Designing a minibinder against a SprT-like protein from Prevotella

A tryptophan, its broad aromatic ring carried on a loop, stood out at this site on a SprT-like family protein from an unclassified Prevotella. Beside it ran strands bearing a second tryptophan and several basic residues. All structures and outcomes here were computed, and no binding was measured.

Target sequence, possibly one domain of the protein: MNKITKEDIRVRYKEYNQLYFGNQLKYCKFSVQKMSWCEGMYTYKKEKDGIIEGRIWLTNDIDWTEETLREVIIHEMIHHYVKTIDRKWGGLFGHGRLFRRQCKRLKRDYGLTIRIHSRLPRINNK

Starting binder, 63 residues: DEESDNVDKLKSEAERISKKMPPDDKDISKLQALIEQLENGDDDDDDIIAKIIKLINKLLAQL

The predicted pose of the binder on its target:
Amino acid sequence: MNKITKEDIRVRYKEYNQLYFGNQLKYCKFSVQKMSWCEGMYTYKKEKDGIIEGRIWLTNDIDWTEETLREVIIHEMIHHYVKTIDRKWGGLFGHGRLFRRQCKRLKRDYGLTIRIHSRLPRINNK
Amino acid sequence: DEESDNVDKLKSEAERISKKMPPDDKDISKLQALIEQLENGDDDDDDIIAKIIKLINKLLAQL
């Protein structure tokens, strides 16, 4: 289905938070907007009191399946986890190490494969 | 591949596009200004990010 809404993300975020993250993830905002160069993106803003508000962006120019939605949404949820639960750089400023730790946990515990780099078919072209 | 900066994906794509466009292109200048606003952290980042996304889409469609 290539016509996703932010509600489609929110419902799955809540489900995956419960299933795969122990309900630990904080509130997150959601947006759907065409991004012809990527499938999903995670952004955040740090408020003056140090509270971090996250946002998950998904493109709408992909023919999404349930499996690709799950993979990409969980990918962005890992960014949210690293930013808001680990709350540290993790001692290393490469975002891949802490990200990869979560990927390993998800594979070990749930059999999920979350890719760091993925290429999904665009509606118009690969 | 990039640092965990909030805007790394946007800056990387903006740089790729800028190398292919004339340096005085008005849309490139607008793109650079929006990225500068985001880095300063003065405004609602979500609105600025949405504008940057839209402009990148426009520029990529021209290439």

Initially, binder L10 and E13 in helix 1 and I53, I56 and L60 in helix 3 surrounded the loop tryptophan, target W37. Binder I49, A50 and I53 lay against the other, target W57, while binder D44 and D46 formed salt bridges with the target's basic strand residues. Each round edited the parent sequence, meaning the best design up to that point, and was compared with it.

Round 1 changed I to T at position 49, which ranked worse. In helix 3, the isoleucine had touched target T43 and W57; threonine reached only W57, and the salt bridge from binder D46 to target K45 disappeared. A smaller, polar side chain probably suited this hydrophobic contact less well.

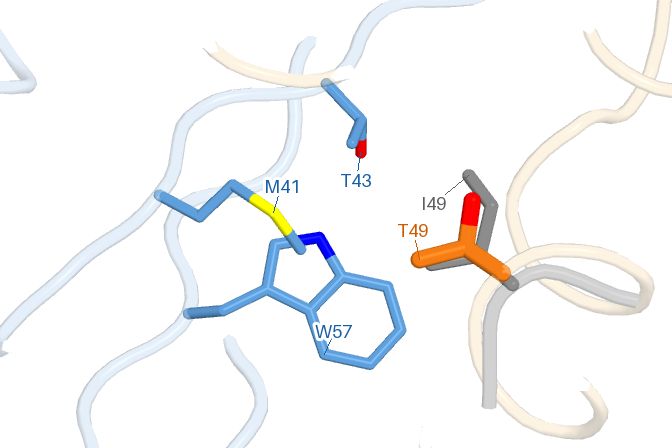
I to T at position 49 near target M41, T43 and W57, with the old side chain gray, the new one orange and target residues blue. Only one of the repeated predictions is pictured each time, with dashes for its possible hydrogen bonds; a bond that most other predictions lack is treated as absent in the text.

Round 2 combined D to A at position 44, D to Y at 46 and I to W at 53. Predicted affinity was far lower, and the binder could not be placed reliably. The edits removed the acids paired with target K45 and R55 and put a bulky ring where isoleucine had fitted among target Q33, M35, W37 and W57. Either could have mattered.

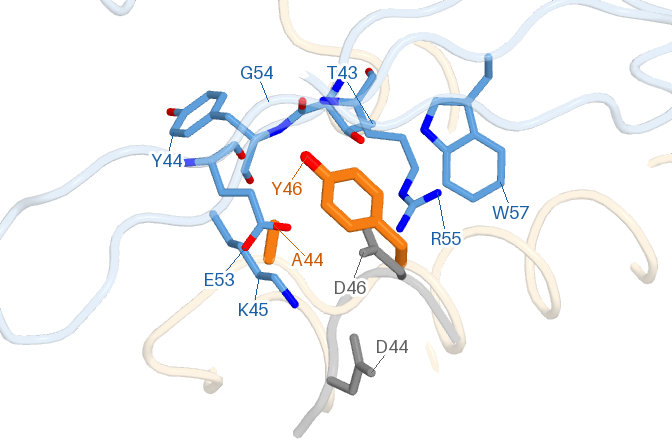
D to Y at 46 and D to A at 44, overlaid on the parent's pose near target K45, E53 and R55.

Round 3 made S to E at position 4, E to K at 13 and L to M at 60, and the modelled interface deteriorated. Binder K13 still met target W37, but M60 lost the leucine's contact with that ring and only grazed target S36. Binder E4 brushed target H79, and binder N6 gained a hydrogen bond to the backbone of target Y42. Poorer coverage of W37 was a plausible cause, though not an isolated one.

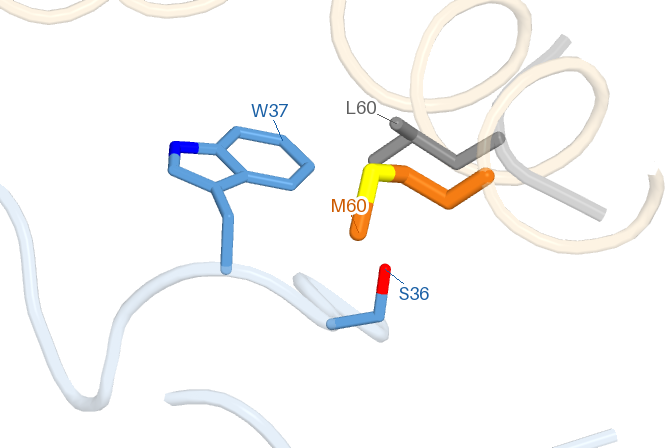
L to M at 60 beside target S36 and W37.

Round 4, I to A at position 56, was predicted to be damaging. Alanine still touched target W37, but a methyl group presumably buried less of the ring than isoleucine had. Binder D46 again lost its salt bridge to target K45.

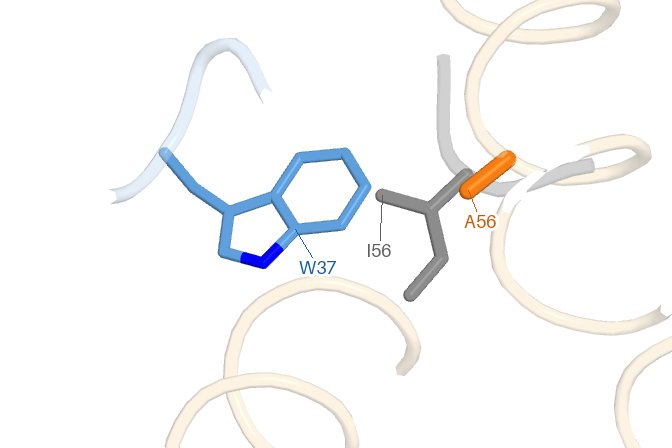
I to A at 56 beside target W37.

Round 5 introduced D to Q at position 1, I to G at 53 and I to L at 56, and ranked worse. Position 1 had no lasting contact either way, and binder L56 stayed against target W37. Binder G53 only skimmed target Q33 and W37, and binder L60 came off W37. Glycine, which leaves a cavity and destabilizes helices, was the likeliest cause.

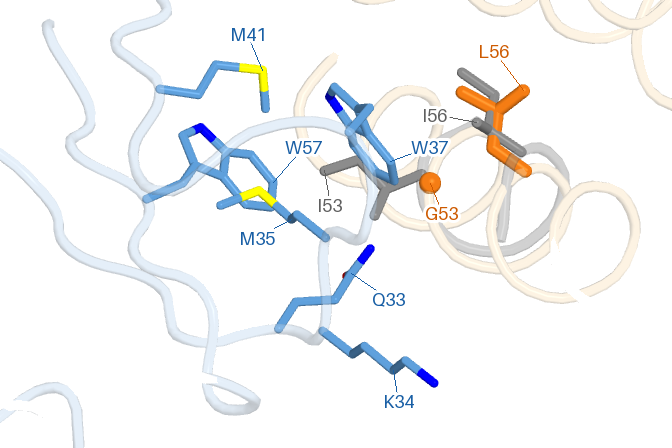
I to G at 53 and I to L at 56 near target Q33, M35, W37 and W57.

Round 6 changed D to P at position 46. The modelled interface improved greatly, and this became the parent sequence. The aspartate had formed salt bridges with target K45 and R55, but also sat near the like charge of target E53. Proline rested against K45 and R55 without that repulsion, and may have steadied the start of helix 3, where its ring is easily accommodated. In the preceding binder loop, D42 gained a backbone hydrogen bond to target Y44, and D43 met target K46. Binder L60 left target W37, and binder N57 lost its packing against target K34 while keeping a hydrogen bond.

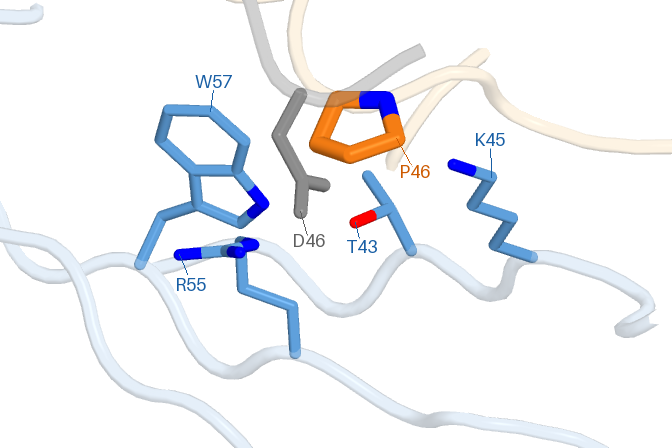
D to P at 46 near target T43, K45, R55 and W57.

Round 7 brought S to D at position 4, A to K at 50 and N to F at 57. The variant was expected to be a much weaker binder, and its placement was uncertain. Lysine put a long, charged side chain beside target Q33 and W57, while phenylalanine could not reproduce the asparagine's hydrogen bond to the backbone of target K34. Their effects could not be separated.

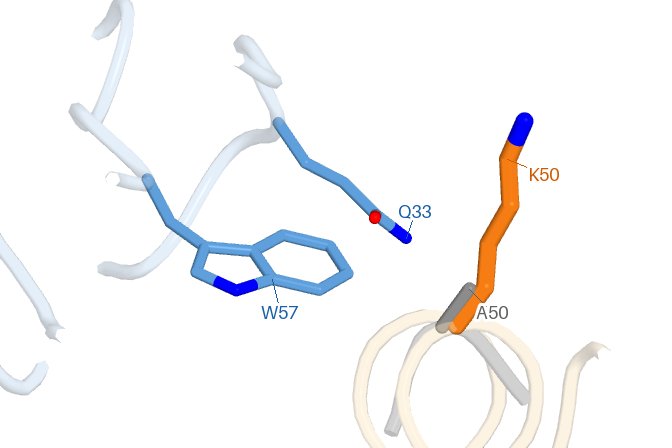
A to K at 50, overlaid on the parent's pose beside target Q33 and W57.

Round 8 made E to N at position 3, D to S at 5 and L to M at 10. These were predicted to be tolerated, and the parent sequence stayed. Binder M10 preserved the contact with target W37, and positions 3 and 5 gave up only glancing contacts. Binder N6 gained contacts with target W37, C38 and G40, without a net benefit.

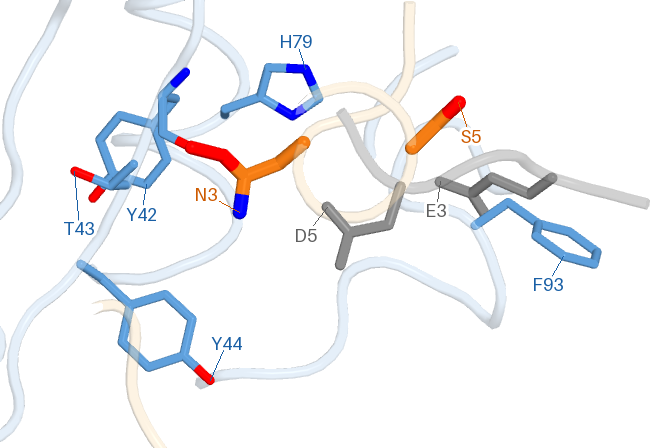
E to N at 3 and D to S at 5 near target Y42 and H79, with the old binder overlaid on the new pose.

Round 9 combined E to N at position 3, I to V at 49 and A to L at 50. Predicted affinity was higher, and all three were carried forward. Binder N3 only grazed target I116, and V49 remained against target W57. Binder L50 lost the alanine's backbone hydrogen bond to target Q33 but lay against both Q33 and W57. Added hydrophobic burial was a reasonable explanation, although leucine was not tested alone.

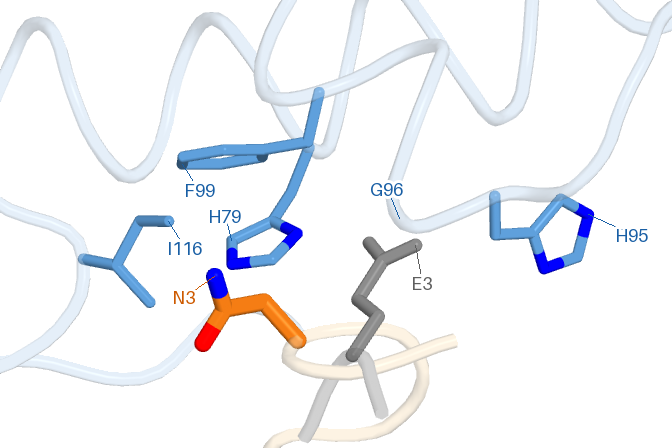
E to N at 3 near target H79, H95, F99 and I116.

Round 10, K to P at position 9, ranked worse. Lysine had brushed target W37 and C38, and proline sat more firmly against C38. The contacts did not explain the decline; proline, lacking a backbone NH, may have distorted helix 1.

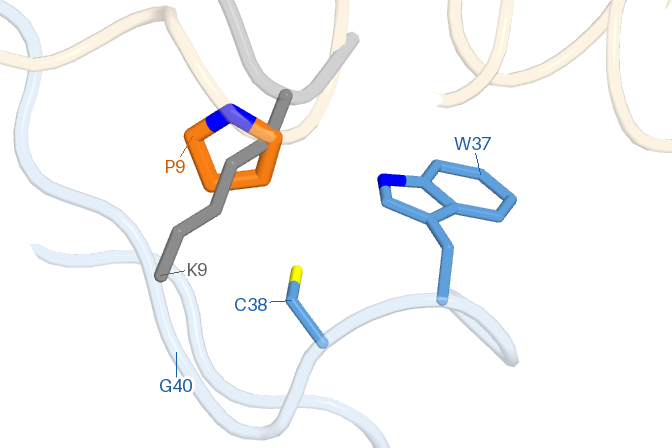
K to P at 9 near target W37, C38 and G40.

Round 11 made D to G at position 1, D to Y at 42 and N to D at 57, and the modelled interface deteriorated sharply. Binder G1 lost contact with target H95, and Y42 lost the aspartate's hydrogen bond to target Y44 and salt bridge to target K46. Binder D57 traded its hydrogen bond to target K34 for bonds to target S36. The binder settled differently, gaining contacts near its N terminus but pulling P46 away from target K45 and R55.

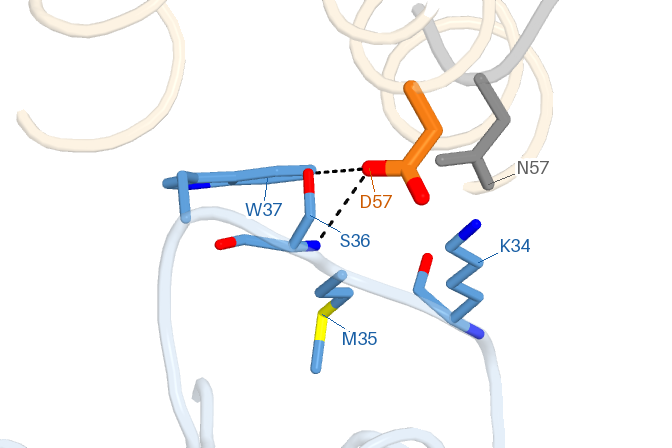
N to D at 57 beside target K34, S36 and W37.

Round 12 introduced N to L at position 3, I to L at 53 and N to Q at 57, and was predicted to be highly damaging. Binder L3 made no lasting contact, while L53 kept the isoleucine's partners and added target M41. Binder Q57 touched target K34 and W37 and hydrogen-bonded to target S36, giving up the K34 backbone bond. That loss or a poorer fit at 53 may have mattered, but the contacts hardly explained so large a drop.

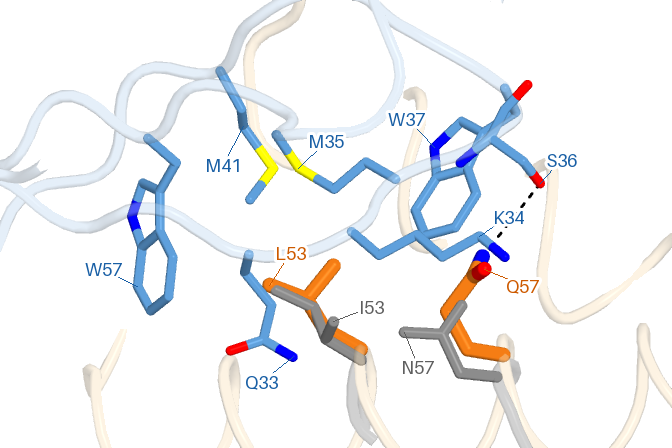
I to L at 53 and N to Q at 57 near target K34, M35, S36, W37 and W57.

Round 13 changed D to S at position 5. Predicted affinity was essentially unchanged, and the edit was not kept. Serine hydrogen-bonded to target E76 and H79, where aspartate had had no stable partner. Such bonds from a flexible loop may only replace bonds to water.

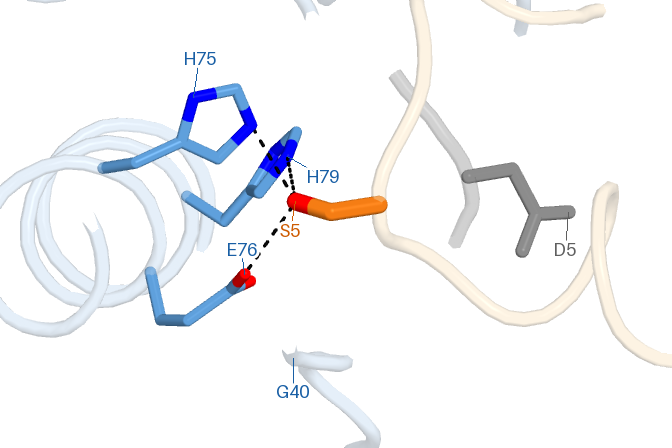
D to S at 5 near target E76 and H79, with the old binder overlaid on the new pose.

Round 14 combined D to N at position 43, V to L at 49 and N to G at 57. It ranked far worse and yielded no trustworthy arrangement. Binder D43 had lain along target Y44, K45 and K46, hydrogen-bonding to the K46 backbone. Neutralizing it, reshaping the contact with target W57 or deleting the side chain at 57 could each have contributed.

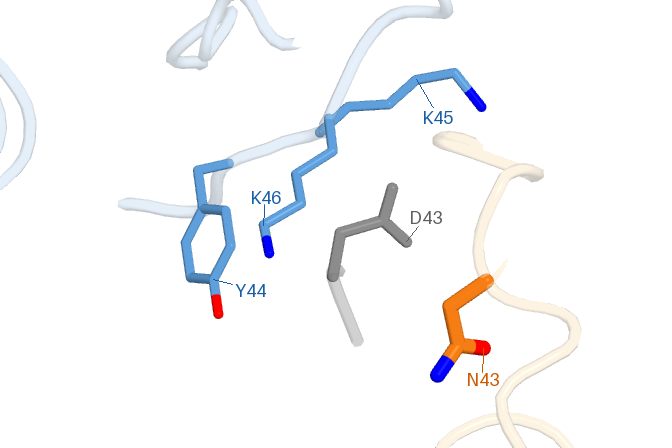
D to N at 43, overlaid on the parent's pose beside target Y44, K45 and K46.

Round 15 made E to W at position 13, D to Y at 42 and D to E at 43, giving what was expected to be a far weaker binder. Binder W13 still met target W37, but positions 42 and 43 disengaged, and binder D44 lost its hydrogen bonds to target Y44. The binder moved, and new contacts through its K9 and I53 did not compensate. The loop seemed to need short aspartates, since even glutamate failed to hold on in this combination.

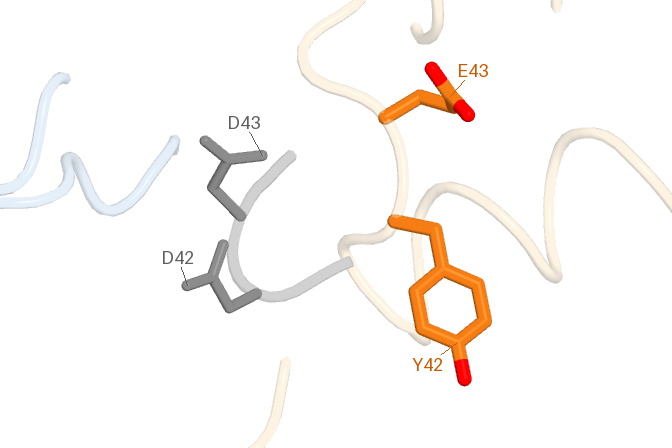
D to E at 43 and D to Y at 42, with the old binder overlaid on the new pose and no target residue near enough to draw.

Round 16, D to N at position 1, ranked about level and left the parent sequence in place. The contact with target H95 vanished while binder D8 gained contact with target F93, suggesting interchangeable interactions at this end.

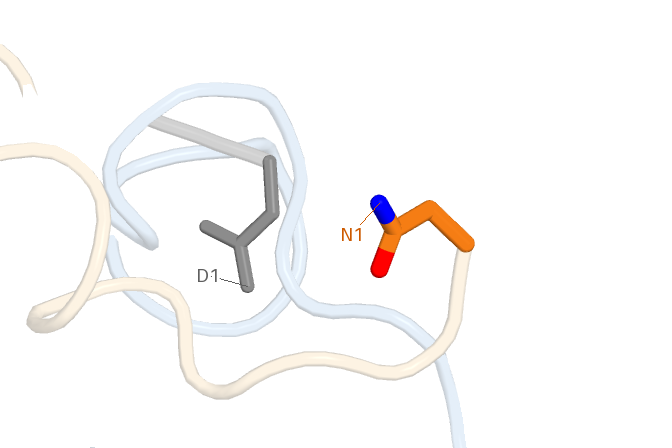
D to N at 1, with the old binder overlaid on the new pose and no target residue near enough to draw.

Round 17 brought D to S at position 5, N to G at 6 and S to R at 12. The set was predicted to be advantageous and became the parent sequence. Binder N6 had rested against target M41; G6 instead formed a backbone-to-backbone hydrogen bond with target Y42. Binder K9 engaged target C38 and G40, and L10 reached target M41, although binder D42 lost its bond to target Y44. Binder S5 had been neutral alone and R12 made no lasting contact, so glycine may have let helix 1 approach more closely, though it was not isolated.

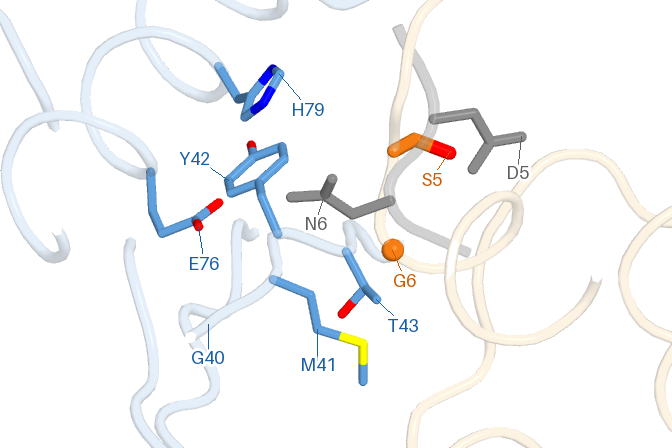
N to G at 6 and D to S at 5 near target G40, M41 and Y42.

Round 18 changed P to W at position 46, and predicted affinity was lower. Tryptophan kept target K45 and R55 and added target K29 and E53, but binder I53 lost target Q33. The bulky ring may have displaced helix 3, or the proline's rigidity may have been missed.

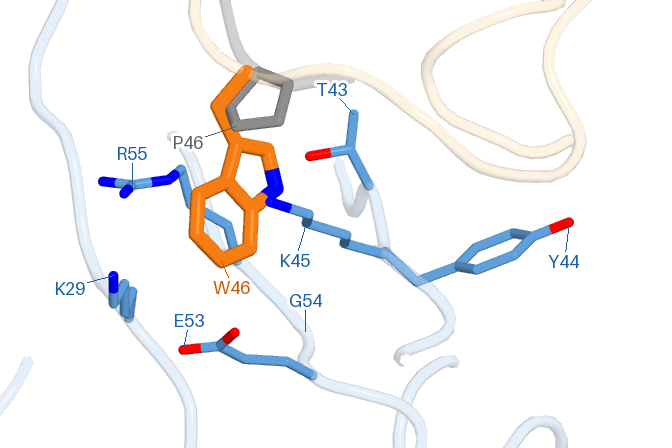
P to W at 46 near target K29, K45, E53 and R55.

The best design overall came from round 17 and carried the edits of rounds 6, 9 and 17. It ranked far better than the start, and its interface was predicted with confidence.

Final sequence: DENSSGVDKLKREAERISKKMPPDDKDISKLQALIEQLENGDDDDPDIVLKIIKLINKLLAQL

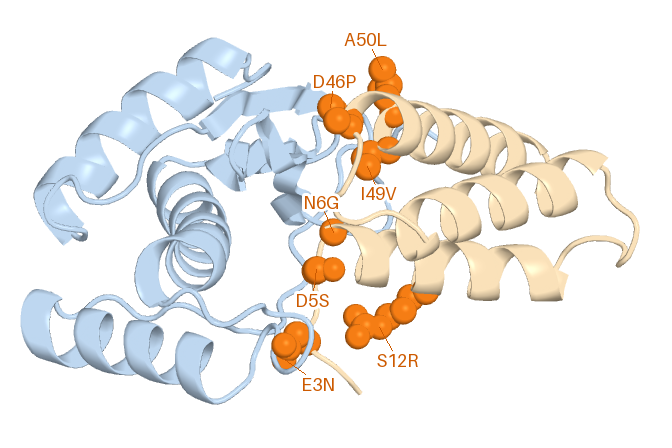
The whole final complex, with the target pale blue, the binder pale orange and side chains that differ from the start as orange spheres.

The predictions favored hydrophobic cover for both target tryptophans. Binder L10, I56 and L60, together with E13, surrounded target W37, binder V49 and L50 covered target W57, and binder I53 spanned the two. Along the target strand, they favored a compact, rigid proline at binder position 46 against target K45 and R55, short aspartates at binder positions 42 to 44, and backbone hydrogen bonds from binder G6 and D44 to target Y42 and Y44. Binder N57 supplied a hydrogen bond to the backbone of target K34, and every variant replacing it ranked far worse, though always alongside other edits.

The predictions disfavored threonine at binder position 49, alanine at 56, proline at 9, and either an acid or a bulky ring at 46. Combinations that replaced binder I53, D42 or D43 also fared poorly, while edits confined to the binder's N-terminal loop made little modelled difference.